A surface crowded with charges and amides is hard to recognize, because each polar group that a binder strips of water needs a new partner in return. This site on a peroxiredoxin from Gammaproteobacteria posed that problem, with acids, bases and glutamines intermingled across helices, strands and loops. The binder was an antibody Fv.

Target sequence: MSILIETEREGMLRQRIVFNDHDALYADAPASVGGDESAPDPHDYFDISLATCKALTLMMYARKQEMPLDGVSIRITRDSSDERDGQYRLQVDIGLIGDLGAQARDRLLEVADQCPIHRLMTSGQVEIETRAHLGGA

Starting Fv: VH: QVQLVQSGAEVKKPGASVKVSCKASGYNFTKSDNNWMRQAPGQGLEWMGWISSDLGYPKYADKFQGRVTFTLDTSISTAYMELSRLRSDDTAVYYCARQPGDRGPFDYWGQGTLVTVSS VL: DVVMTQSPLSLPVTLGQPASISCRSSQSLVNNVGKNLLHWYLQKPGQSPQLLIYKASNRASGVPDRFSGSGSGTDFTLKISRVEAEDVGVYYCMQSLESPLTFGQGTKLEIK

Co-folded model of the target and the binder:
Amino acid sequence: MSILIETEREGMLRQRIVFNDHDALYADAPASVGGDESAPDPHDYFDISLATCKALTLMMYARKQEMPLDGVSIRITRDSSDERDGQYRLQVDIGLIGDLGAQARDRLLEVADQCPIHRLMTSGQVEIETRAHLGGA
Amino acid sequence: QVQLVQSGAEVKKPGASVKVSCKASGYNFTKSDNNWMRQAPGQGLEWMGWISSDLGYPKYADKFQGRVTFTLDTSISTAYMELSRLRSDDTAVYYCARQPGDRGPFDYWGQGTLVTVSS
Amino acid sequence: DVVMTQSPLSLPVTLGQPASISCRSSQSLVNNVGKNLLHWYLQKPGQSPQLLIYKASNRASGVPDRFSGSGSGTDFTLKISRVEAEDVGVYYCMQSLESPLTFGQGTKLEIK
Repeated sequence: MSILIETEREGMLRQRIVFNDHDALYADAPASVGGDESAPDPHDYFDISLATCKALTLMMYARKQEMPLDGVSIRITRDSSDERDGQYRLQVDIGLIGDLGAQARDRLLEVADQCPIHRLMTSGQVEIETRAHLGGA
Repeated sequence: QVQLVQSGAEVKKPGASVKVSCKASGYNFTKSDNNWMRQAPGQGLEWMGWISSDLGYPKYADKFQGRVTFTLDTSISTAYMELSRLRSDDTAVYYCARQPGDRGPFDYWGQGTLVTVSS
Repeated sequence: DVVMTQSPLSLPVTLGQPASISCRSSQSLVNNVGKNLLHWYLQKPGQSPQLLIYKASNRASGVPDRFSGSGSGTDFTLKISRVEAEDVGVYYCMQSLESPLTFGQGTKLEIK
């Protein structure tokens, strides 16, 4: 499986994202570096990957355990003001919708921190190899 | 048939520790949570906390934090409660109870374990 | 912590007569889908507690239909339509909406 990124218009910052056979998604840069803010930036996609991981993990866990979780709502707030010093702070607020009590909420909160992307971001080892060539990827 | 069988009564001195077992049968142990309650002589019920049977993650009521430990042995479908630095006011009957997967109330309780703390 | 207050604390009843027990919580026990997370237990003399009513009004399996629960929000009632000798014991309400889980003080039901 692969993800393809291509510049949408020659010399411009906006990128087209293609994966599987689905419709394209887009990325753009913030105005502070000359982008149009027409689509999420790379930090937005980084944060989205965590939020979607937690949401799917919660729904899958609840289905497996036959818990009455009807849905989730996740809000992420970013504080990247110290990113150059190696500090990237995310506050994750999870709304749980369902016939749940205190223990179910506590259990689901614990499960949310066990999602694979959370583990990768906090304690994972990621190997990245970058290669360049002329033409399409 | 769902059943929770606890270990027998214990007599302890102040400052000691006690470990109570709760062996489950008749259901999928990993699909339910284990709750612990106690009841001092002539008193009401008090919730001590719980542990998830599939995750092994305990939560303790603040009153017991730092003195109580919940553990599991899933290979024998058994939950454990250990209470340390015992005091005379820890004299009580200790109960385990099952909380089923829909996170309802405690539908099955163990028979209780009397722990007596005296000098 | 959610405080659960039962009344009366002692309830002498004549066999065959109705009984009613009140439970009041210091805050609403309604979850975000409208269910009341209030439960009733009976502890017969010398026995472990047993579940009677869950989520305010649902009888547990094997519980006789002379037991019924009602109420919403902060005020809840357990009713026994005709008290039998086997109904003797201490009745507890419990809430499961907020941690820590908390019980009422108990209501001791006795036959006159």

All structures were modelled, and each change in binding was judged from a computed assessment of the interface, with nothing measured at the bench. Binder residues are marked HC (heavy chain) or LC (light chain), unmarked residues belong to the target, and numbering is sequential along each chain.

At the start, the heavy chain met Y61, Q65 and the helical residues Q103, R107 and E110, while the light chain lay along the stretch from L96 to R105. Each variant was made from the template, meaning the best design so far.

## Variant 1: HC 35 and 54, LC 98

HC N35→P + HC D54→T + LC E98→D altered polar contacts across the site. HC N35 had hydrogen-bonded to Q103, HC D54 had bonded to Y61 and Q65 and paired with R107, and LC E98 had formed a salt bridge with R105. The variant ranked worse and was dropped. It could not be placed reliably on the target, though losing an amide and a charge plausibly hurt, as might a proline's constraint on the backbone.

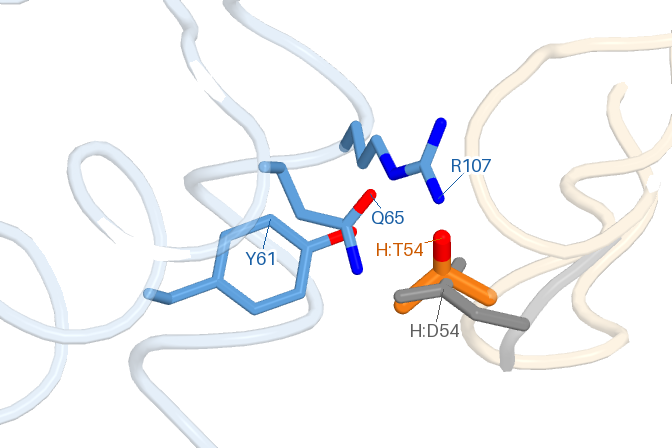
HC D54→T, overlaid on the template's pose near Y61, Q65 and R107, with the old side chain gray, the new one orange and target residues blue. Only one of the repeated predictions is pictured each time, with dashes for its possible hydrogen bonds; some don't hold up in repeat predictions, and the text doesn't count them.

## Variant 2: HC 55, 99 and 104, LC 96

Next came HC L55→N + HC Q99→Y + HC G104→N + LC S96→T. HC L55 had rested against Y61, HC Q99 had hydrogen-bonded to Q103, and LC S96 had shared a backbone hydrogen bond with A102, while HC G104 had no lasting contact. The calculation favored this variant, which became the template.

HC Y99 now lay against Q103, LC T96 kept the backbone bond, HC N55 only grazed Q114, and HC N104 found no partner. HC K31 traded its bond to the K64 backbone for a salt bridge with E66, and HC D54 lost its Y61 packing and Q65 bond. An aromatic wall beside Q103 may have helped, but no edit could be credited alone.

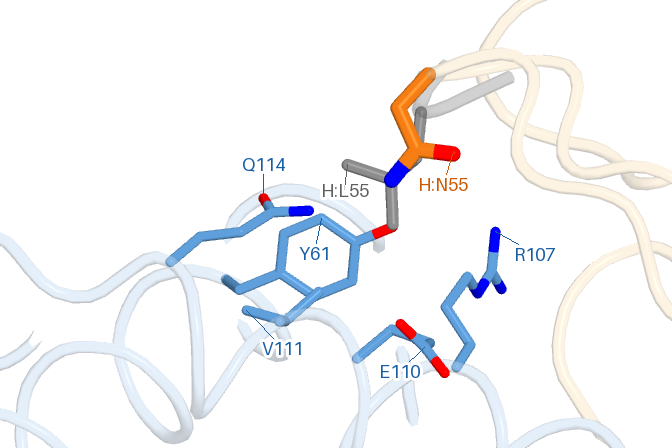
HC L55→N with Y61, R107, E110, V111 and Q114.

## Variant 3: LC 97

LC L97→E replaced a leucine that had bonded to A102 and R105 through its backbone. The predicted effect was positive, and the edit was carried forward. The glutamate kept the backbone bond to R105, though not to A102, and took over the R105 salt bridge from LC E98. This suggested that LC 97 was the better position from which to offer the arginine a carboxylate.

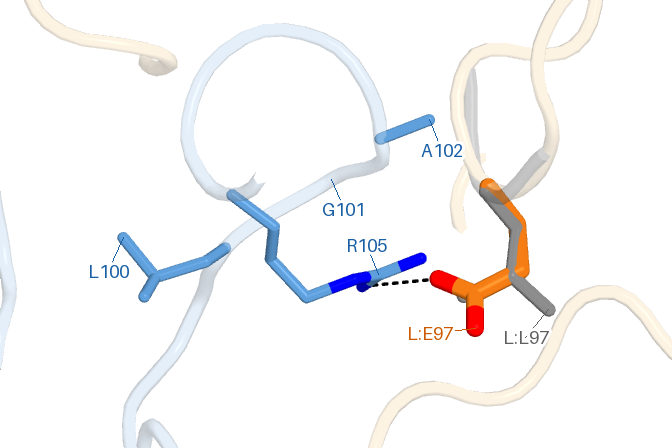
LC L97→E with L100, G101, A102 and R105.

## Variant 4: HC 59, LC 37 and 55

In HC K59→N + LC L37→V + LC K55→H, the firmest contact at stake was the salt bridge from LC K55 to D99. HC K59 had only brushed D106, and LC L37 the loop from D99 to G101. The variant came out far behind in the prediction and was discarded. No dependable pose emerged, but histidine, shorter and mostly neutral, was probably a poor substitute for lysine opposite D99.

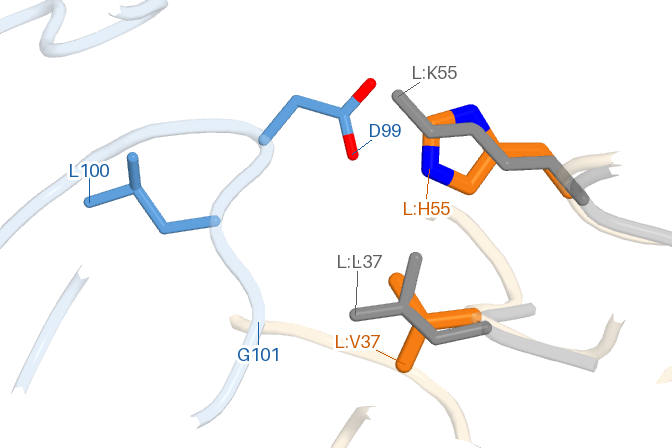
LC L37→V + LC K55→H beside D99, L100 and G101.

## Variant 5: HC 52

HC S52→A removed the hydroxyl from a residue in marginal contact with Y61 and R107. The ranking hardly moved, and the template kept serine. Alanine made no persistent contact, while HC D54 picked up a salt bridge with R107. The hydroxyl appeared dispensable in this setting.

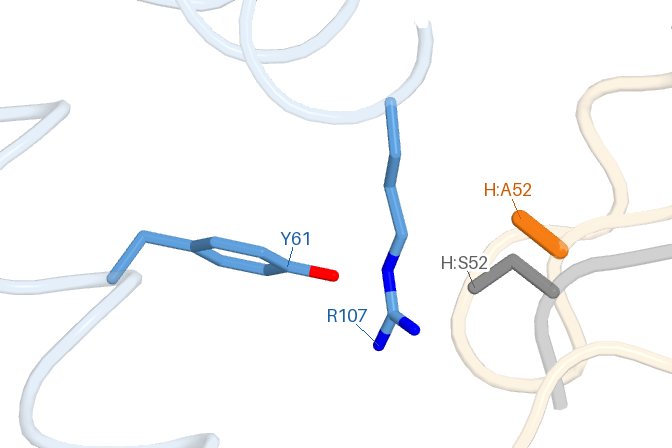
HC S52→A near Y61 and R107.

## Variant 6: HC 101 and 103, LC 98

HC G101→H + HC R103→K + LC E98→Y changed residues that had only skimmed R107, E66 and A102, respectively. The variant ranked better and became the template.

HC H101 hydrogen-bonded to Q65 and settled against Q65 and M67. HC K103 held no contact, and LC Y98 stayed peripheral. The histidine, supplying both a polar group and a flat surface where there had been no side chain, was the likeliest contributor. The gain came even though HC D102 lost a bond to the target's G101 backbone and ended up near the like charge of E66.

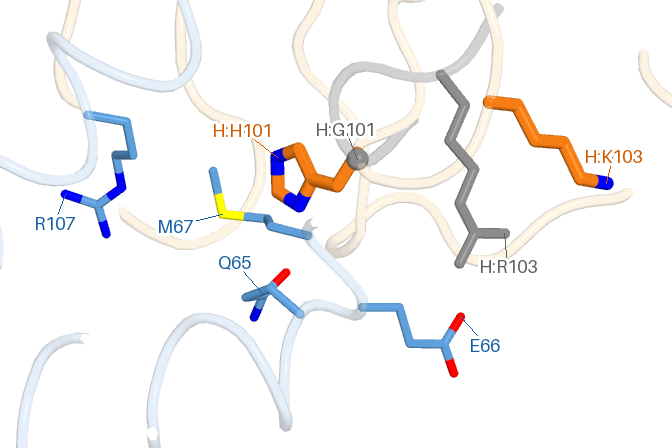
HC G101→H + HC R103→K with Q65, E66, M67 and R107.

## Variant 7: HC 99, LC 37, 55 and 98

The edits were HC Y99→F + LC L37→F + LC K55→V + LC Y98→W. HC Y99 had leaned on Q103 and LC K55 had paired with D99, while LC L37 and LC Y98 had lightly touched the D99 loop and A102, respectively. The calculation strongly disfavored the set, so the template stood.

HC F99 still met Q103, LC W98 remained marginal, and LC F37 covered D99, L100 and G101. However, D99 lost its bonds to LC K55 and LC N31. The added packing and a new salt bridge from LC K35 apparently did not make up for those partners.

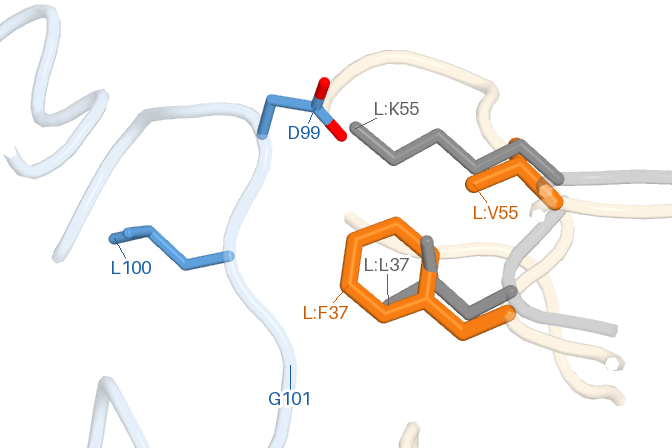
LC L37→F + LC K55→V beside D99, L100 and G101.

## Variant 8: HC 57

HC Y57→F took the hydroxyl off a ring that lay against E110. The variant came out about level and was not adopted. Phenylalanine made the same contact, implying that the ring sufficed there.

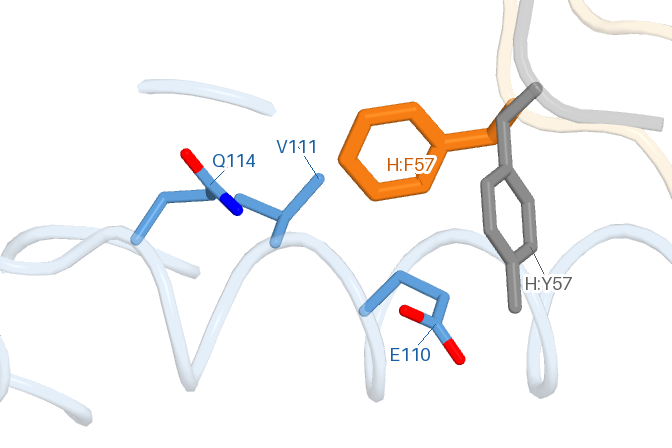
HC Y57→F with E110, V111 and Q114.

## Variant 9: HC 102

HC D102→A removed a carboxylate pressed against the equally negative E66. The predicted effect was neutral, leaving the template unchanged. Alanine lay against P68 and L100 instead. Relief of the repulsion might have been expected to help, and the contacts did not explain why it failed to.

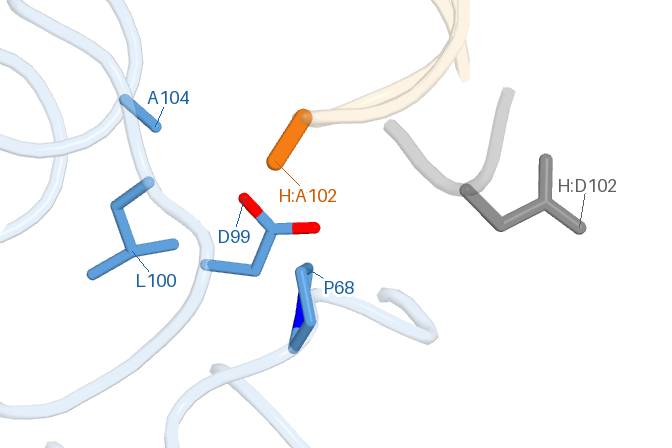
HC D102→A near P68, D99, L100 and A104, with the template overlaid on the variant's pose.

## Variant 10: HC 33 and 102, LC 101

HC D33→N + HC D102→N + LC L101→D combined another replacement of the acid beside E66 with edits to two residues at the fringe of Q103. This variant came out ahead in the prediction and became the template.

HC N33 and LC D101 both hydrogen-bonded to Q103, and HC N102 to E66. In addition, HC K31 packed against Q65, HC W50 met D106 and HC N55 bonded to R107, while LC N31 lost a bond to the L100 backbone. A glutamine amide both donates and accepts hydrogen bonds, so fuller pairing of Q103 was a plausible cause, although the edits were not separated.

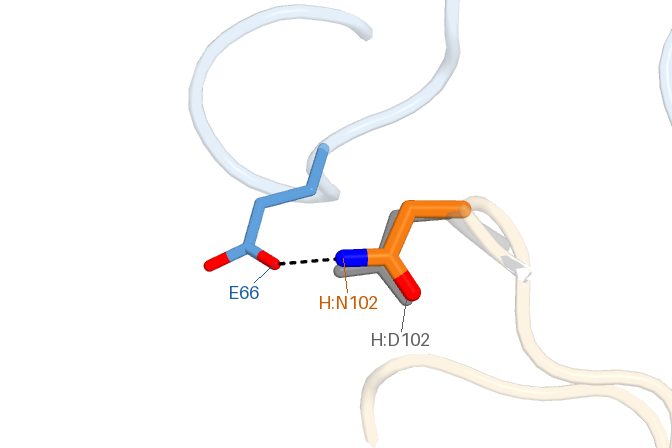
HC D102→N next to E66.

## Variant 11: LC 98

LC Y98→E restored the original glutamate at a position in faint contact with A102. The calculation showed no clear preference, and tyrosine stayed. Glutamate touched A102 just as lightly, and LC N31 regained its L100 bond. The tyrosine had therefore probably added little to variant 6.

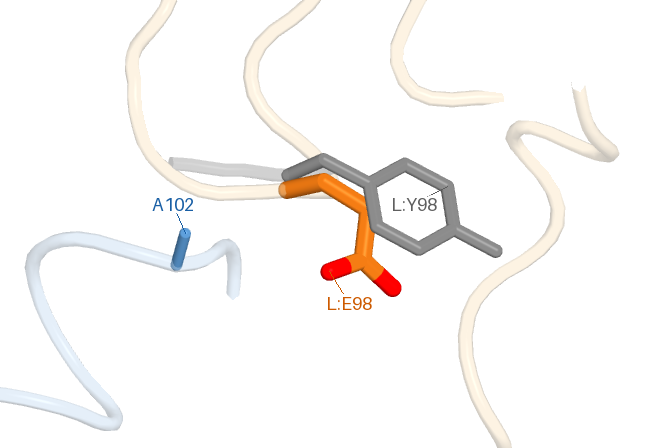
LC Y98→E next to A102.

## Variant 12: HC 30 and 101, LC 97

HC T30→D + HC H101→G + LC E97→L changed a threonine at the edge of Q65, the histidine on Q65 and M67, and the glutamate paired with R105. The variant ranked far worse and was set aside.

HC D30 remained marginal, glycine only skirted the stretch from Q65 to P68, and leucine held R105 by its backbone alone. HC K31 and HC N55 also lost contacts. The result fitted the proposed roles of HC H101 and LC E97 without showing which mattered more.

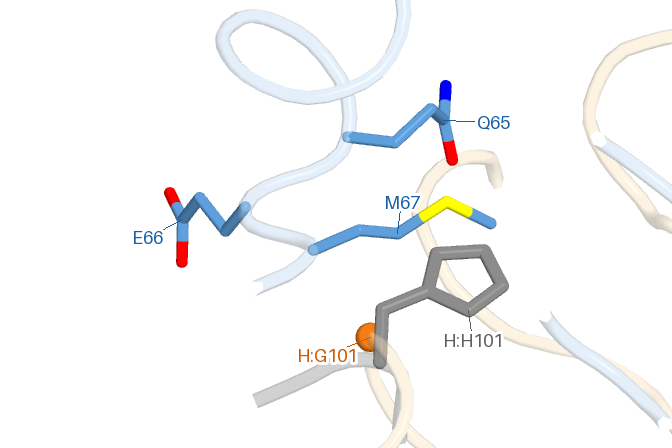
HC H101→G with Q65, E66 and M67.

## Variant 13: HC 35, LC 31 and 101

Each edit in HC N35→L + LC N31→I + LC D101→H replaced a hydrogen-bonding residue, since HC N35 and LC D101 had engaged Q103, and LC N31 had engaged D99. The predicted effect was strongly negative, and the template was retained. The complex was too uncertain to yield contacts, but aliphatic side chains cannot reproduce an amide's bonds and may have left Q103 and D99 short of partners.

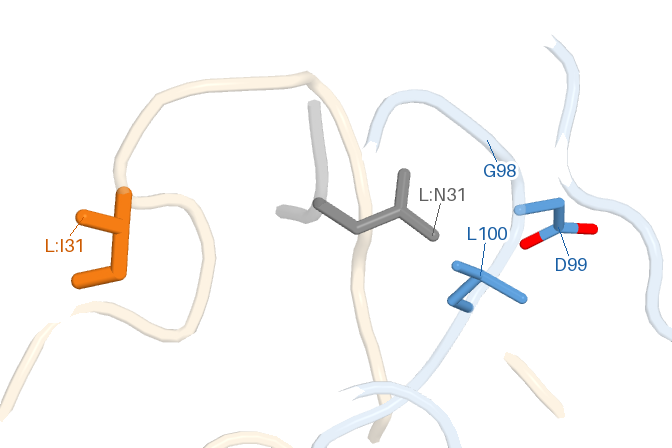
LC N31→I, overlaid on the template's pose near G98, D99 and L100.

## Variant 14: HC 99, LC 31 and 35

HC Y99→N + LC N31→K + LC K35→S exchanged the ring against Q103, the amide bonded to D99 and the lysine lying along D99. The variant fell far behind in the prediction and was not kept. With no trustworthy pose, the cause stayed open. A new lysine near D99 did not rescue the set, hinting that geometry mattered as well as charge.

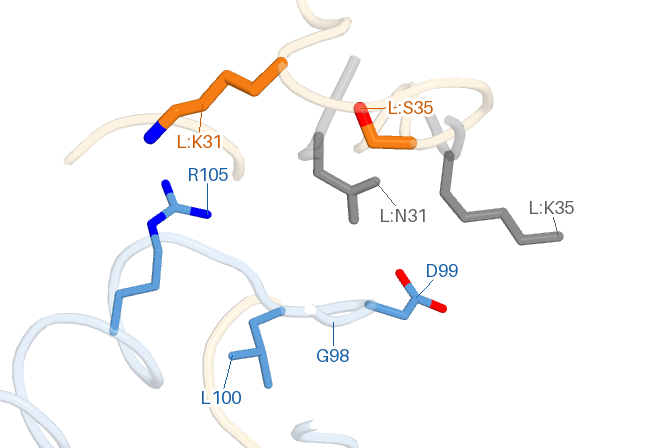
LC N31→K + LC K35→S, overlaid on the template's pose near G98, D99, L100 and R105.

## Variant 15: HC 101 and 102, LC 101

HC H101→F + HC N102→R + LC D101→H replaced residues hydrogen-bonded to Q65, E66 and Q103, respectively. The combination was disfavored by the calculation, and the template remained.

HC F101 still covered Q65 and M67 but made no hydrogen bond. HC R102 formed a salt bridge with E66, and LC H101 both bonded to and pressed against Q103. The missing Q65 bond, or packing lost by HC K31 and HC Y57, may have outweighed these gains.

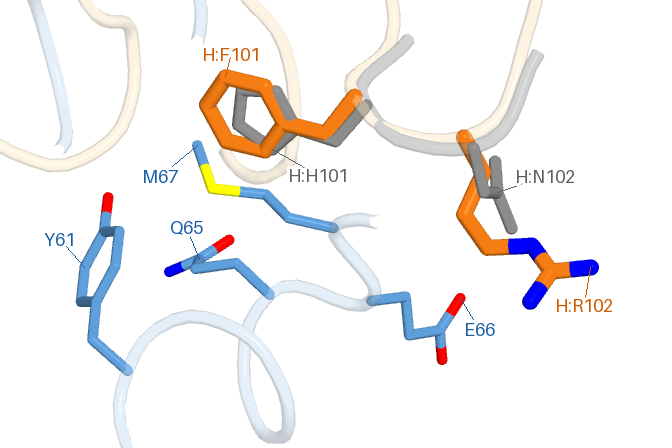
HC H101→F + HC N102→R with Y61, Q65, E66 and M67.

## The resulting design

The best design was variant 10, which also carried the edits of variants 2, 3 and 6. It ranked far better than the start, and its interface was predicted with moderate confidence.

Final Fv: VH: QVQLVQSGAEVKKPGASVKVSCKASGYNFTKSNNNWMRQAPGQGLEWMGWISSDNGYPKYADKFQGRVTFTLDTSISTAYMELSRLRSDDTAVYYCARYPHNKNPFDYWGQGTLVTVSS VL: DVVMTQSPLSLPVTLGQPASISCRSSQSLVNNVGKNLLHWYLQKPGQSPQLLIYKASNRASGVPDRFSGSGSGTDFTLKISRVEAEDVGVYYCMQTEYSPDTFGQGTKLEIK

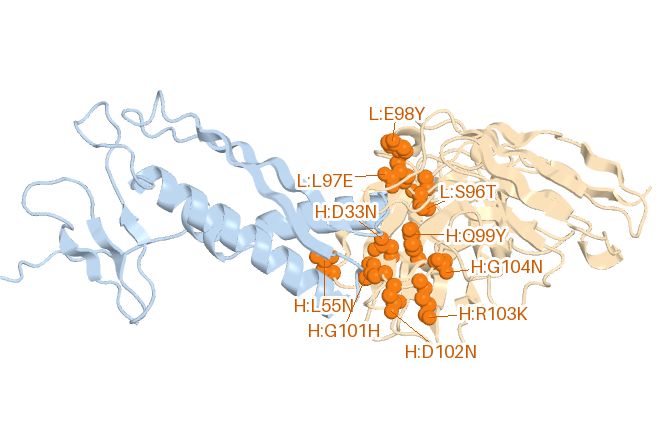
The final complex, with the target pale blue, the binder pale orange and side chains that differ from the start as orange spheres.

The predictions favored a binder that gave the target's polar groups well-placed partners. Q103 was surrounded by the short hydrogen-bonding side chains of HC N33, HC N35 and LC D101, with the rings of HC W50 and HC Y99 alongside. R105 favored a carboxylate at LC 97, the only gain traced to a single edit. D99 was best served by lysines at LC 35 and 55 and an amide at LC 31. Around Q65 and E66, the favored design offered a polar ring at HC 101, an amide at HC 102 and a lysine at HC 31, while HC D54 paired with R107.

The calculation tolerated losing the hydroxyl at HC 52 or HC 57, and accepted either tyrosine or glutamate at LC 98. It disfavored every combination that replaced LC K55, LC N31, HC N35 or HC H101. Although those edits always came with others, the predictions argued against trading these polar contacts for hydrophobic bulk or for charge placed elsewhere.